# Mutating a helical minibinder against a MerR-type domain protein

The target was a protein containing a MerR-type helix-turn-helix domain. The binding site combined loops and short helices near its C-terminus with its first residue, offering hydrophobic patches, exposed backbone, arginines and an acidic rim.

Target sequence: MGYDISLTATLTGATVAQLQRWRTTGLLVPETSVSRPVEYSFRDLVALRTIAKLRAQTSLQQIRKAFSSLSDFDMADHPSKYKFVTDGKTVKVWTDDGFMDLSDTHKGQFEVYTLADIYKPFMNMNDKLVPDFRNPKPHLEVNPRCIGGYPTIKGSRIPYLDIAELYRSGELEPGEIEEFYPQVSDEAARDAVEFHTMVLENIA

Starting minibinder: SEEAFRALLREIRGSLDDELDRIRQVLEARARALQGGDGAKATAEAAYNITVIIEMFIDASFLATVRYLIREKRAREQ

The two are predicted to dock like this:
Amino acid sequence: MGYDISLTATLTGATVAQLQRWRTTGLLVPETSVSRPVEYSFRDLVALRTIAKLRAQTSLQQIRKAFSSLSDFDMADHPSKYKFVTDGKTVKVWTDDGFMDLSDTHKGQFEVYTLADIYKPFMNMNDKLVPDFRNPKPHLEVNPRCIGGYPTIKGSRIPYLDIAELYRSGELEPGEIEEFYPQVSDEAARDAVEFHTMVLENIA
Amino acid sequence: SEEAFRALLREIRGSLDDELDRIRQVLEARARALQGGDGAKATAEAAYNITVIIEMFIDASFLATVRYLIREKRAREQ
Repeated sequence: MGYDISLTATLTGATVAQLQRWRTTGLLVPETSVSRPVEYSFRDLVALRTIAKLRAQTSLQQIRKAFSSLSDFDMADHPSKYKFVTDGKTVKVWTDDGFMDLSDTHKGQFEVYTLADIYKPFMNMNDKLVPDFRNPKPHLEVNPRCIGGYPTIKGSRIPYLDIAELYRSGELEPGEIEEFYPQVSDEAARDAVEFHTMVLENIA
Repeated sequence: SEEAFRALLREIRGSLDDELDRIRQVLEARARALQGGDGAKATAEAAYNITVIIEMFIDASFLATVRYLIREKRAREQ
């Protein structure tokens, strides 16, 4: 009941190889299922988008240092709870009270990644555009209170994959979507099919 | 009549979505009532996961219904 590795790669901008390496080396271990199959949670995806965005600006070693030191600061919660900041060289953690942890000399030098910044499109380290997390296509949405954040037709609880698979299997013909899903426009169905194609391109 | 059928499907889906929202509210309220300890946190996580499982089950049932209706349409077109 989570995001498989190909869907995760598509929504986070991490490659399948990065996800597997980060899992096996402990940088981010999926909380939903570690194997058979690997499944990521919504907040795992928030953390992974954070890592991918930081990775575009700083070394993986600095990211590992910041993440591994969370327990040293008695910060045992999931990494998605914490805000991370970087000047391109080091990575530090900013808590809910923690602007003072970035005191004095660092205030103007660090980029603070808000949740809004993590959700917006960005260029990953491979110069690929990572889509908007909330709306990976104009007619798709990701809402953590709707099927755990699994991408759905915007304004509904209909998983994008249901629509995409009905077309890819040949069960639905062009123009038939509104007969069976009155809430789903032809444009939304097209978005679902196109998004599924992007996900399939990330299968290793 | 095709328009009436589409309106009925929309109403059925809307009713399922409304009932799911009610189930979620009950589970979340129970999790909040237990908030304040490690047990409450584990209960809240379980309630969230159970909600997701129920959502997936409802969707699978609706998809199976849609597939049945597609097959019936194809049979009529023969």

The binder's first helix began near target Arg145, Arg157 and Pro182, while its second ran from target Ile147 across Pro159 and Phe180 to the rim glutamates 171, 173, 176 and 179. Nothing was measured in the lab, and every structure and effect came from computational prediction. Each trial made two binder mutations in the reference, the best design up to that point.

## The first helix and the edges of the site

Trial 1 put glycine in place of Arg10 and leucine in place of Met56. As far as binding the target went, the pair was predicted to be neutral. Arg10 had rested against target Pro182, which glycine only grazed. Leucine traded methionine's contact with target Met1 for one with Ile147, plausibly an even hydrophobic exchange. The starting design remained the reference.

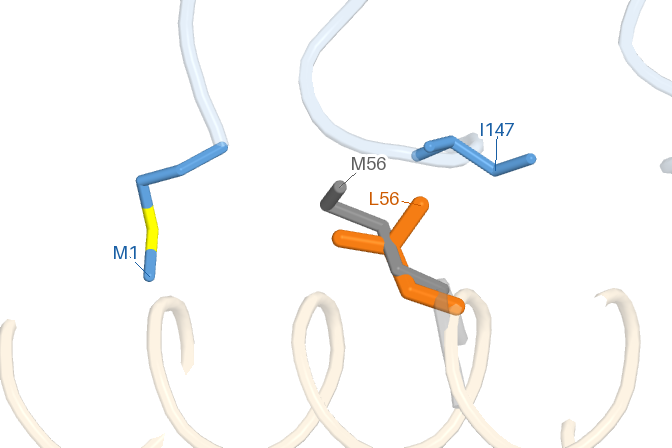
Leucine in place of Met56 near target Met1 and Ile147, with the old side chain gray, the new one orange and target residues blue. Throughout, dashed lines are the polar contacts of just the one model drawn; the text counts only contacts that most of the models share.

Trial 2 put proline in place of Glu2 and aspartate in place of Glu28. Predicted affinity showed no real departure from the reference. Proline removed a negative charge near target Glu179, and the shorter aspartate kept the salt bridge to target Arg145. Binder Leu9 slipped off target Phe180 and Pro182 at no evident net cost.

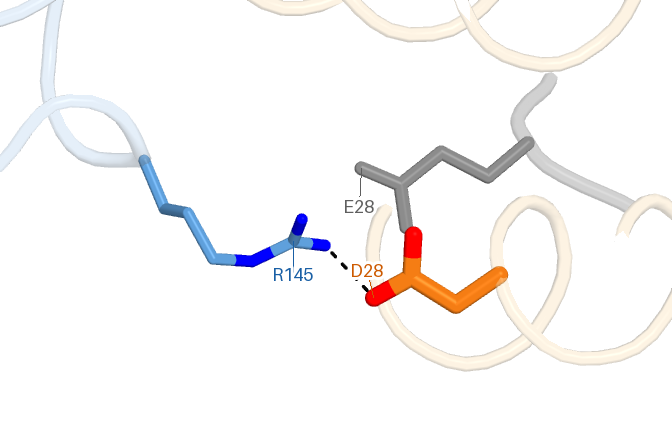
Aspartate in place of Glu28, with target Arg145.

Trial 3 put glycine in place of Glu2 and tyrosine in place of Arg74. On this prediction, the pair would make binding far weaker. The variant could not be placed reliably on the target, so its contacts were unknown. Arg74 had hydrogen-bonded to the backbone of target Glu171, lain against Glu173 and formed a salt bridge with Glu176. Since position 2 had accepted proline, losing a positive charge at the acidic rim seemed the likelier cause.

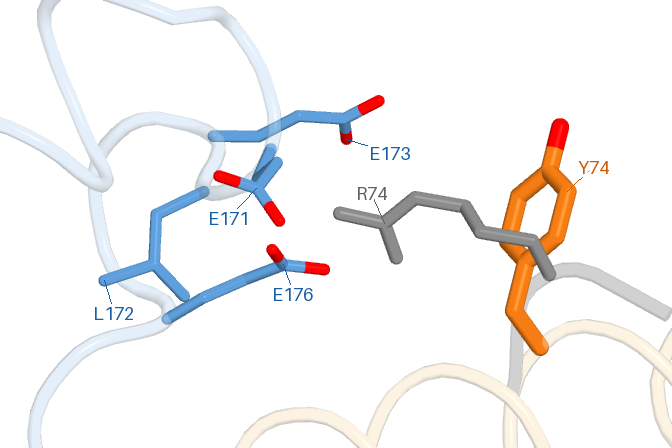
Tyrosine in place of Arg74, overlaid on the earlier design's pose, with target Glu171, Leu172, Glu173 and Glu176.

Trial 4 put valine in place of Arg6 and alanine in place of Lys41. Taken on its own, this pair appeared binding-neutral in the prediction. Arg6 had only brushed target Glu178, Glu179 and Pro182. Valine settled against Pro182 while binder Leu9 left that residue and Phe180, so one small nonpolar contact may have replaced others. Position 41 made no lasting contact in either form.

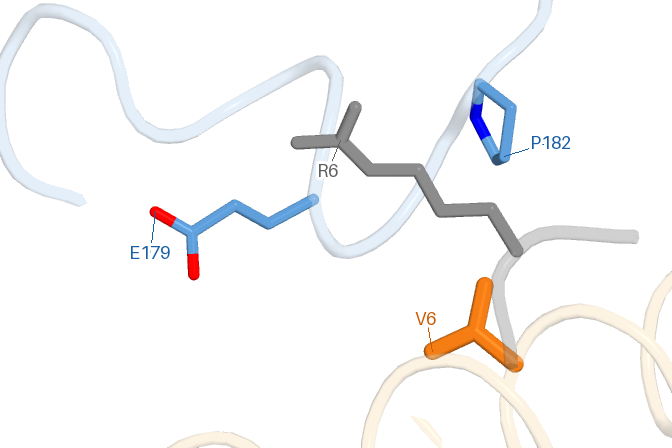
Valine in place of Arg6, with the old binder overlaid on the new pose, near target Glu179 and Pro182.

## Around the target's arginines and Glu179

Trial 5 put glutamine in place of Glu55 and methionine in place of Ile70. Following these mutations, the target was expected to be bound far worse than by the reference. Glu55 had formed both a salt bridge with target Arg157 and a hydrogen bond to the Ile147 backbone. Uncharged glutamine still touched both residues but made neither bond. Methionine kept isoleucine's contacts with target Leu172 and Phe180 and added Glu171. The lost bonds offered the readier explanation, though a poorer fit by flexible methionine could not be excluded.

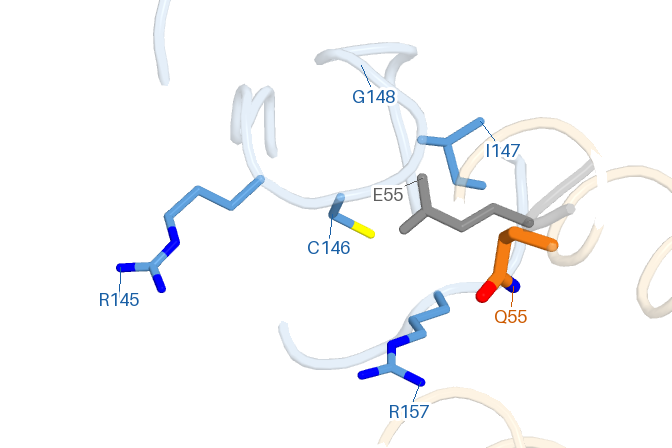
Glutamine in place of Glu55, with target Arg145, Cys146, Ile147, Gly148 and Arg157.

Trial 6 put glutamine in place of Glu2 and lysine in place of Glu45. For binding to the target, the change was computed to be neutral. Glutamine removed the like-charge pairing with target Glu179 and scarcely reached it, while position 45 had no stable contact before or after. That peripheral repulsion apparently mattered little.

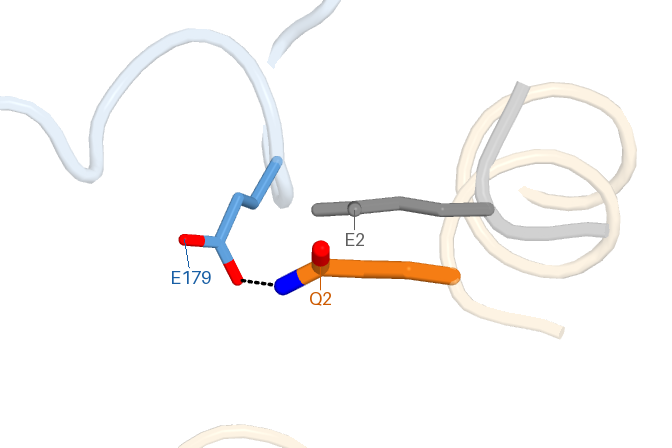
Glutamine in place of Glu2, with target Glu179.

Trial 7 put alanine in place of Asp21 and glutamine in place of Asp59. The modelled affinity stayed level with the reference. Alanine gave up a salt bridge to target Arg157. Glutamine stayed against target Pro159, removed a negative charge beside Asp162 and gained a hydrogen bond to the Arg157 backbone. A loss and a gain may have cancelled, or both may have been minor.

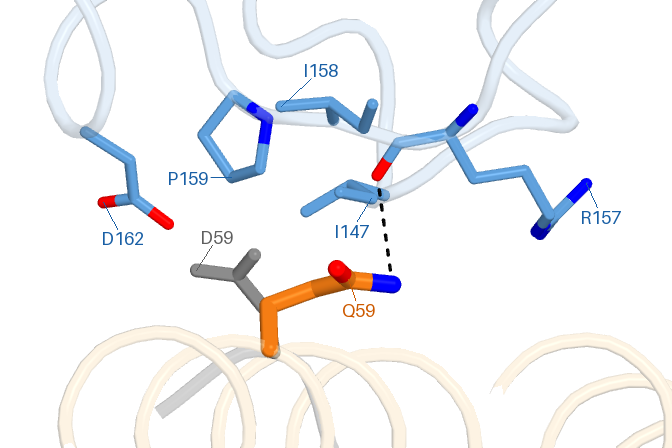
Glutamine in place of Asp59, with target Ile147, Arg157, Ile158, Pro159 and Asp162.

Trial 8 put lysine in place of Arg6 and tryptophan in place of Glu28. By this prediction, binding would be essentially no different. Lysine lay more closely against target Glu179 and Pro182 than arginine had. Tryptophan lost the salt bridge to target Arg145 and found no replacement, suggesting that this bridge was dispensable.

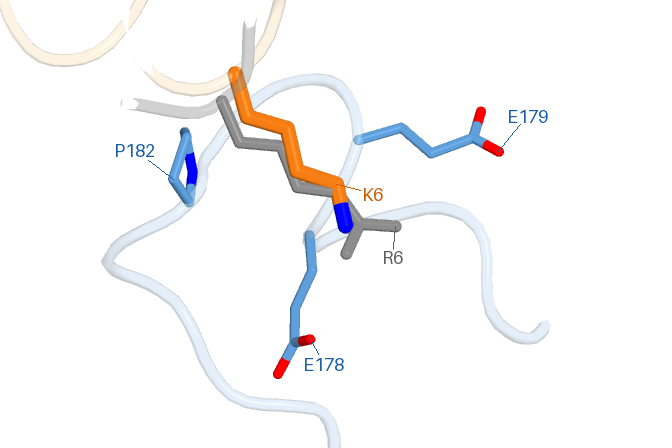
Lysine in place of Arg6, with target Glu178, Glu179 and Pro182.

## The middle of the second helix

Trial 9 put valine in place of Arg6 and aspartate in place of Arg67. Taken on its own, the pair appeared to strongly disfavor predicted binding. No dependable arrangement of the complex emerged. Arg67 had stretched over target Leu166 and formed a salt bridge with Glu171, where a short, acidic aspartate would probably cover less surface and be repelled. The same valine had been tolerated in trial 4, which pointed to position 67.

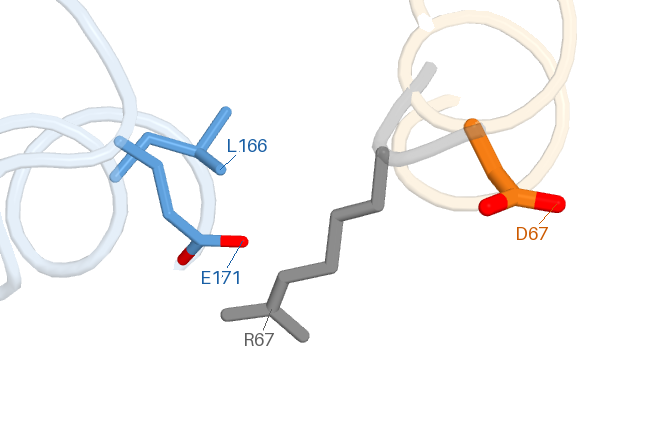
Aspartate in place of Arg67, overlaid on the earlier design's pose, with target Leu166 and Glu171.

Trial 10 put glutamate in place of Met56 and tyrosine in place of Phe62. After these mutations, the target was predicted to be bound better than by the reference. Glutamate stayed against target Met1 and added a hydrogen bond to its backbone. Tyrosine kept the aromatic contact with target Tyr181 and gained a hydrogen bond to the Phe180 backbone, presumably through its hydroxyl. Either addition could have explained the gain, which came despite lost contacts from binder Leu9 and Glu28. This variant became the reference.

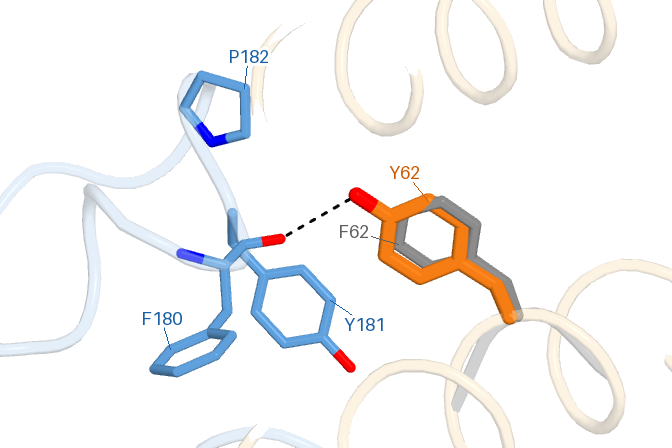
Tyrosine in place of Phe62, with target Phe180, Tyr181 and Pro182.

Trial 11 put alanine in place of both Glu19 and Asp59. As far as binding went, the pair was predicted to be beneficial. Position 19 had no persistent target contact either way. Ala59 still sat against target Pro159, but without a negative charge beside Asp162. Glutamine had also removed that charge in trial 7 with no net gain, so alanine's small size or helix preference may have mattered, as may the different accompanying mutations. Both alanines were carried forward into the new reference.

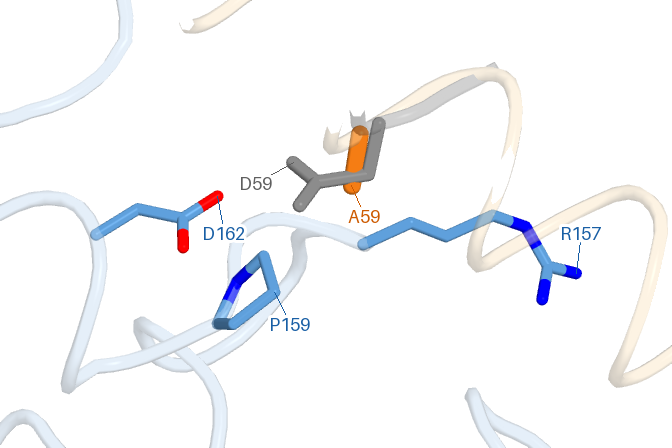
Alanine in place of Asp59, with target Arg157, Pro159 and Asp162.

## The acidic rim and the Ile147 loop

Trial 12 put glutamate in place of Gly37 and arginine in place of Lys73. Predicted affinity declined from the reference. Arginine kept the salt bridges to target Glu176 and Glu179 but fitted less closely against Glu179, and binder Ile70 lost touch with target Leu172. The bulkier group may have disturbed the local fit. Alternatively, replacing glycine may have strained the binder's loop, although position 37 made no steady contact with the target.

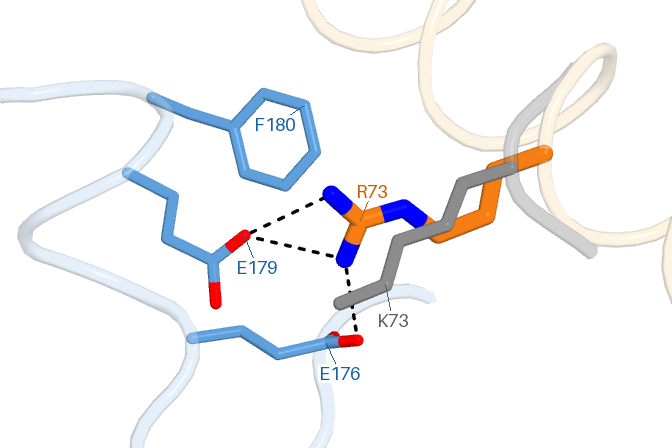
Arginine in place of Lys73, with target Glu176, Glu179 and Phe180.

Trial 13 put valine in place of Tyr48 and leucine in place of Val52. On this prediction, the pair would leave binding about the same. Val48 lost tyrosine's hydrogen bond to the backbone of target Pro144, while Leu52 preserved the contact with target Ile147. That hydrogen bond seemed expendable, unless the larger leucine compensated.

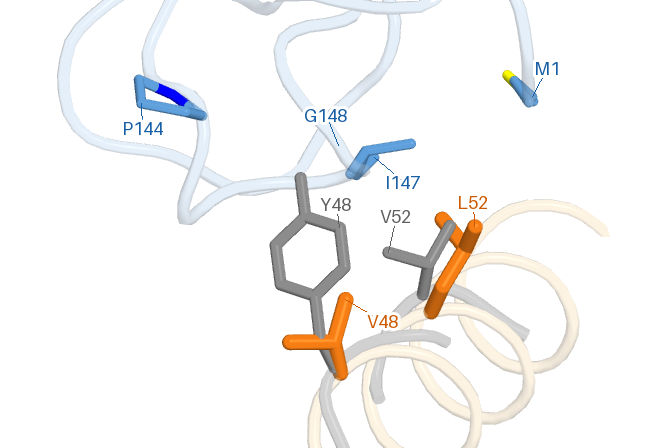
Leucine in place of Val52 and valine in place of Tyr48, with target Met1, Pro144, Ile147 and Gly148.

Trial 14 put phenylalanine in place of Leu63 and tryptophan in place of Arg67. Taken on its own, this pair appeared to disfavor binding in the prediction. Phenylalanine kept leucine's contacts with target Asp162 and Leu166. Tryptophan covered target Leu166, Ser169 and Glu171 but could not form the salt bridge, and binder Ile70 again left target Leu172. Together with trial 9, this suggested a need for positive charge at position 67, though crowding by two rings may have contributed.

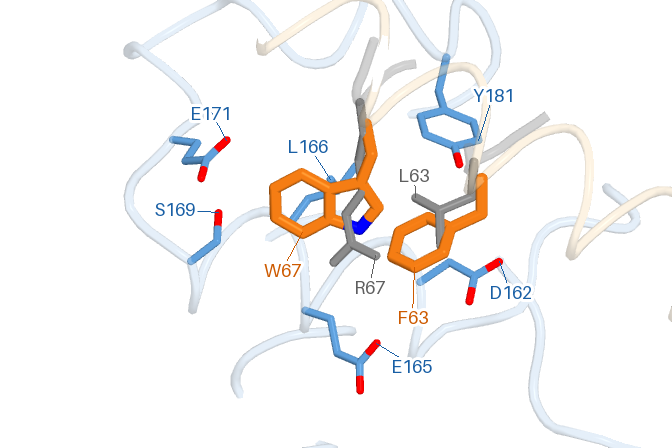
Tryptophan in place of Arg67 and phenylalanine in place of Leu63, with target Asp162, Glu165, Leu166, Ser169, Glu171 and Tyr181.

Trial 15 put leucine in place of Tyr48 and phenylalanine in place of Glu56. With these mutations, the target was expected to be bound far worse than by the reference. Leucine lost the hydrogen bond to target Pro144. Phenylalanine touched target Met1, Ile147 and Tyr150 but gave up the bond to the Met1 backbone, and renewed first-helix contacts with target Arg157 and Pro182 did not offset the loss. Since position 48 had tolerated valine, position 56 was the likelier cause. Methionine and leucine had managed there without that bond, so the ring's bulk may also have hurt.

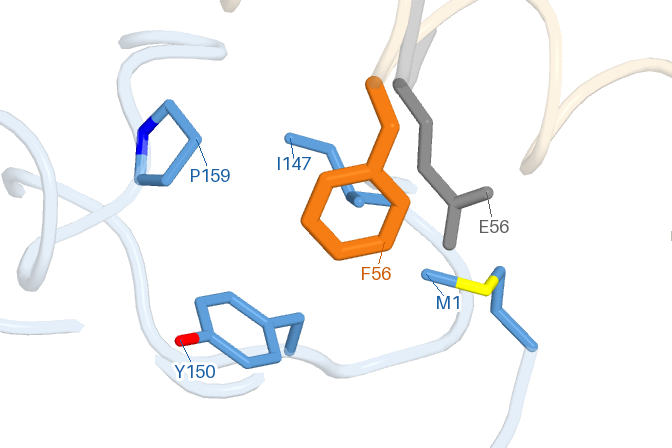
Phenylalanine in place of Glu56, with target Met1, Ile147, Tyr150 and Pro159.

## The whole interface

The best design came from trial 11 and carried Ala19, Glu56, Ala59 and Tyr62. It was predicted to bind far better than the starting design, with a confidently modelled interface.

Final minibinder: SEEAFRALLREIRGSLDDALDRIRQVLEARARALQGGDGAKATAEAAYNITVIIEEFIAASYLATVRYLIREKRAREQ

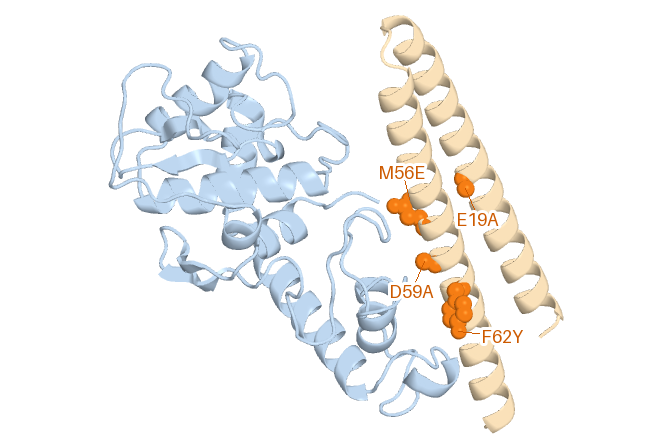
The final complex, with the target pale blue, the binder pale orange and side chains differing from the start as orange spheres.

The predictions favored an interface carried by the binder's second helix, with first-helix contacts largely negotiable. At one end, they favored Glu55 bonded to target Arg157 and the Ile147 backbone, beside an aliphatic residue at 52. Glu56 and Tyr62, which reached target backbone while keeping their side-chain contacts, were favored as a pair, and a small, uncharged Ala59 suited the spot between target Pro159 and Asp162. Binder Leu63, Val66, Leu69 and Ile70 supplied hydrophobic cover for target Leu166, Leu172, Phe180 and Tyr181, although Val66 and Leu69 were never varied. At the acidic rim, the predictions favored long, positive side chains: Arg67, Lys73 and Arg74.

With the caveat that mutations always came in pairs, the predictions argued against neutralizing Glu55, removing the positive charge at 67 or 74, and placing bulky rings at 56 or 63. Even arginine in place of Lys73 was suspect, and extra contact surface did not appear to repay the loss of a well-placed polar bond.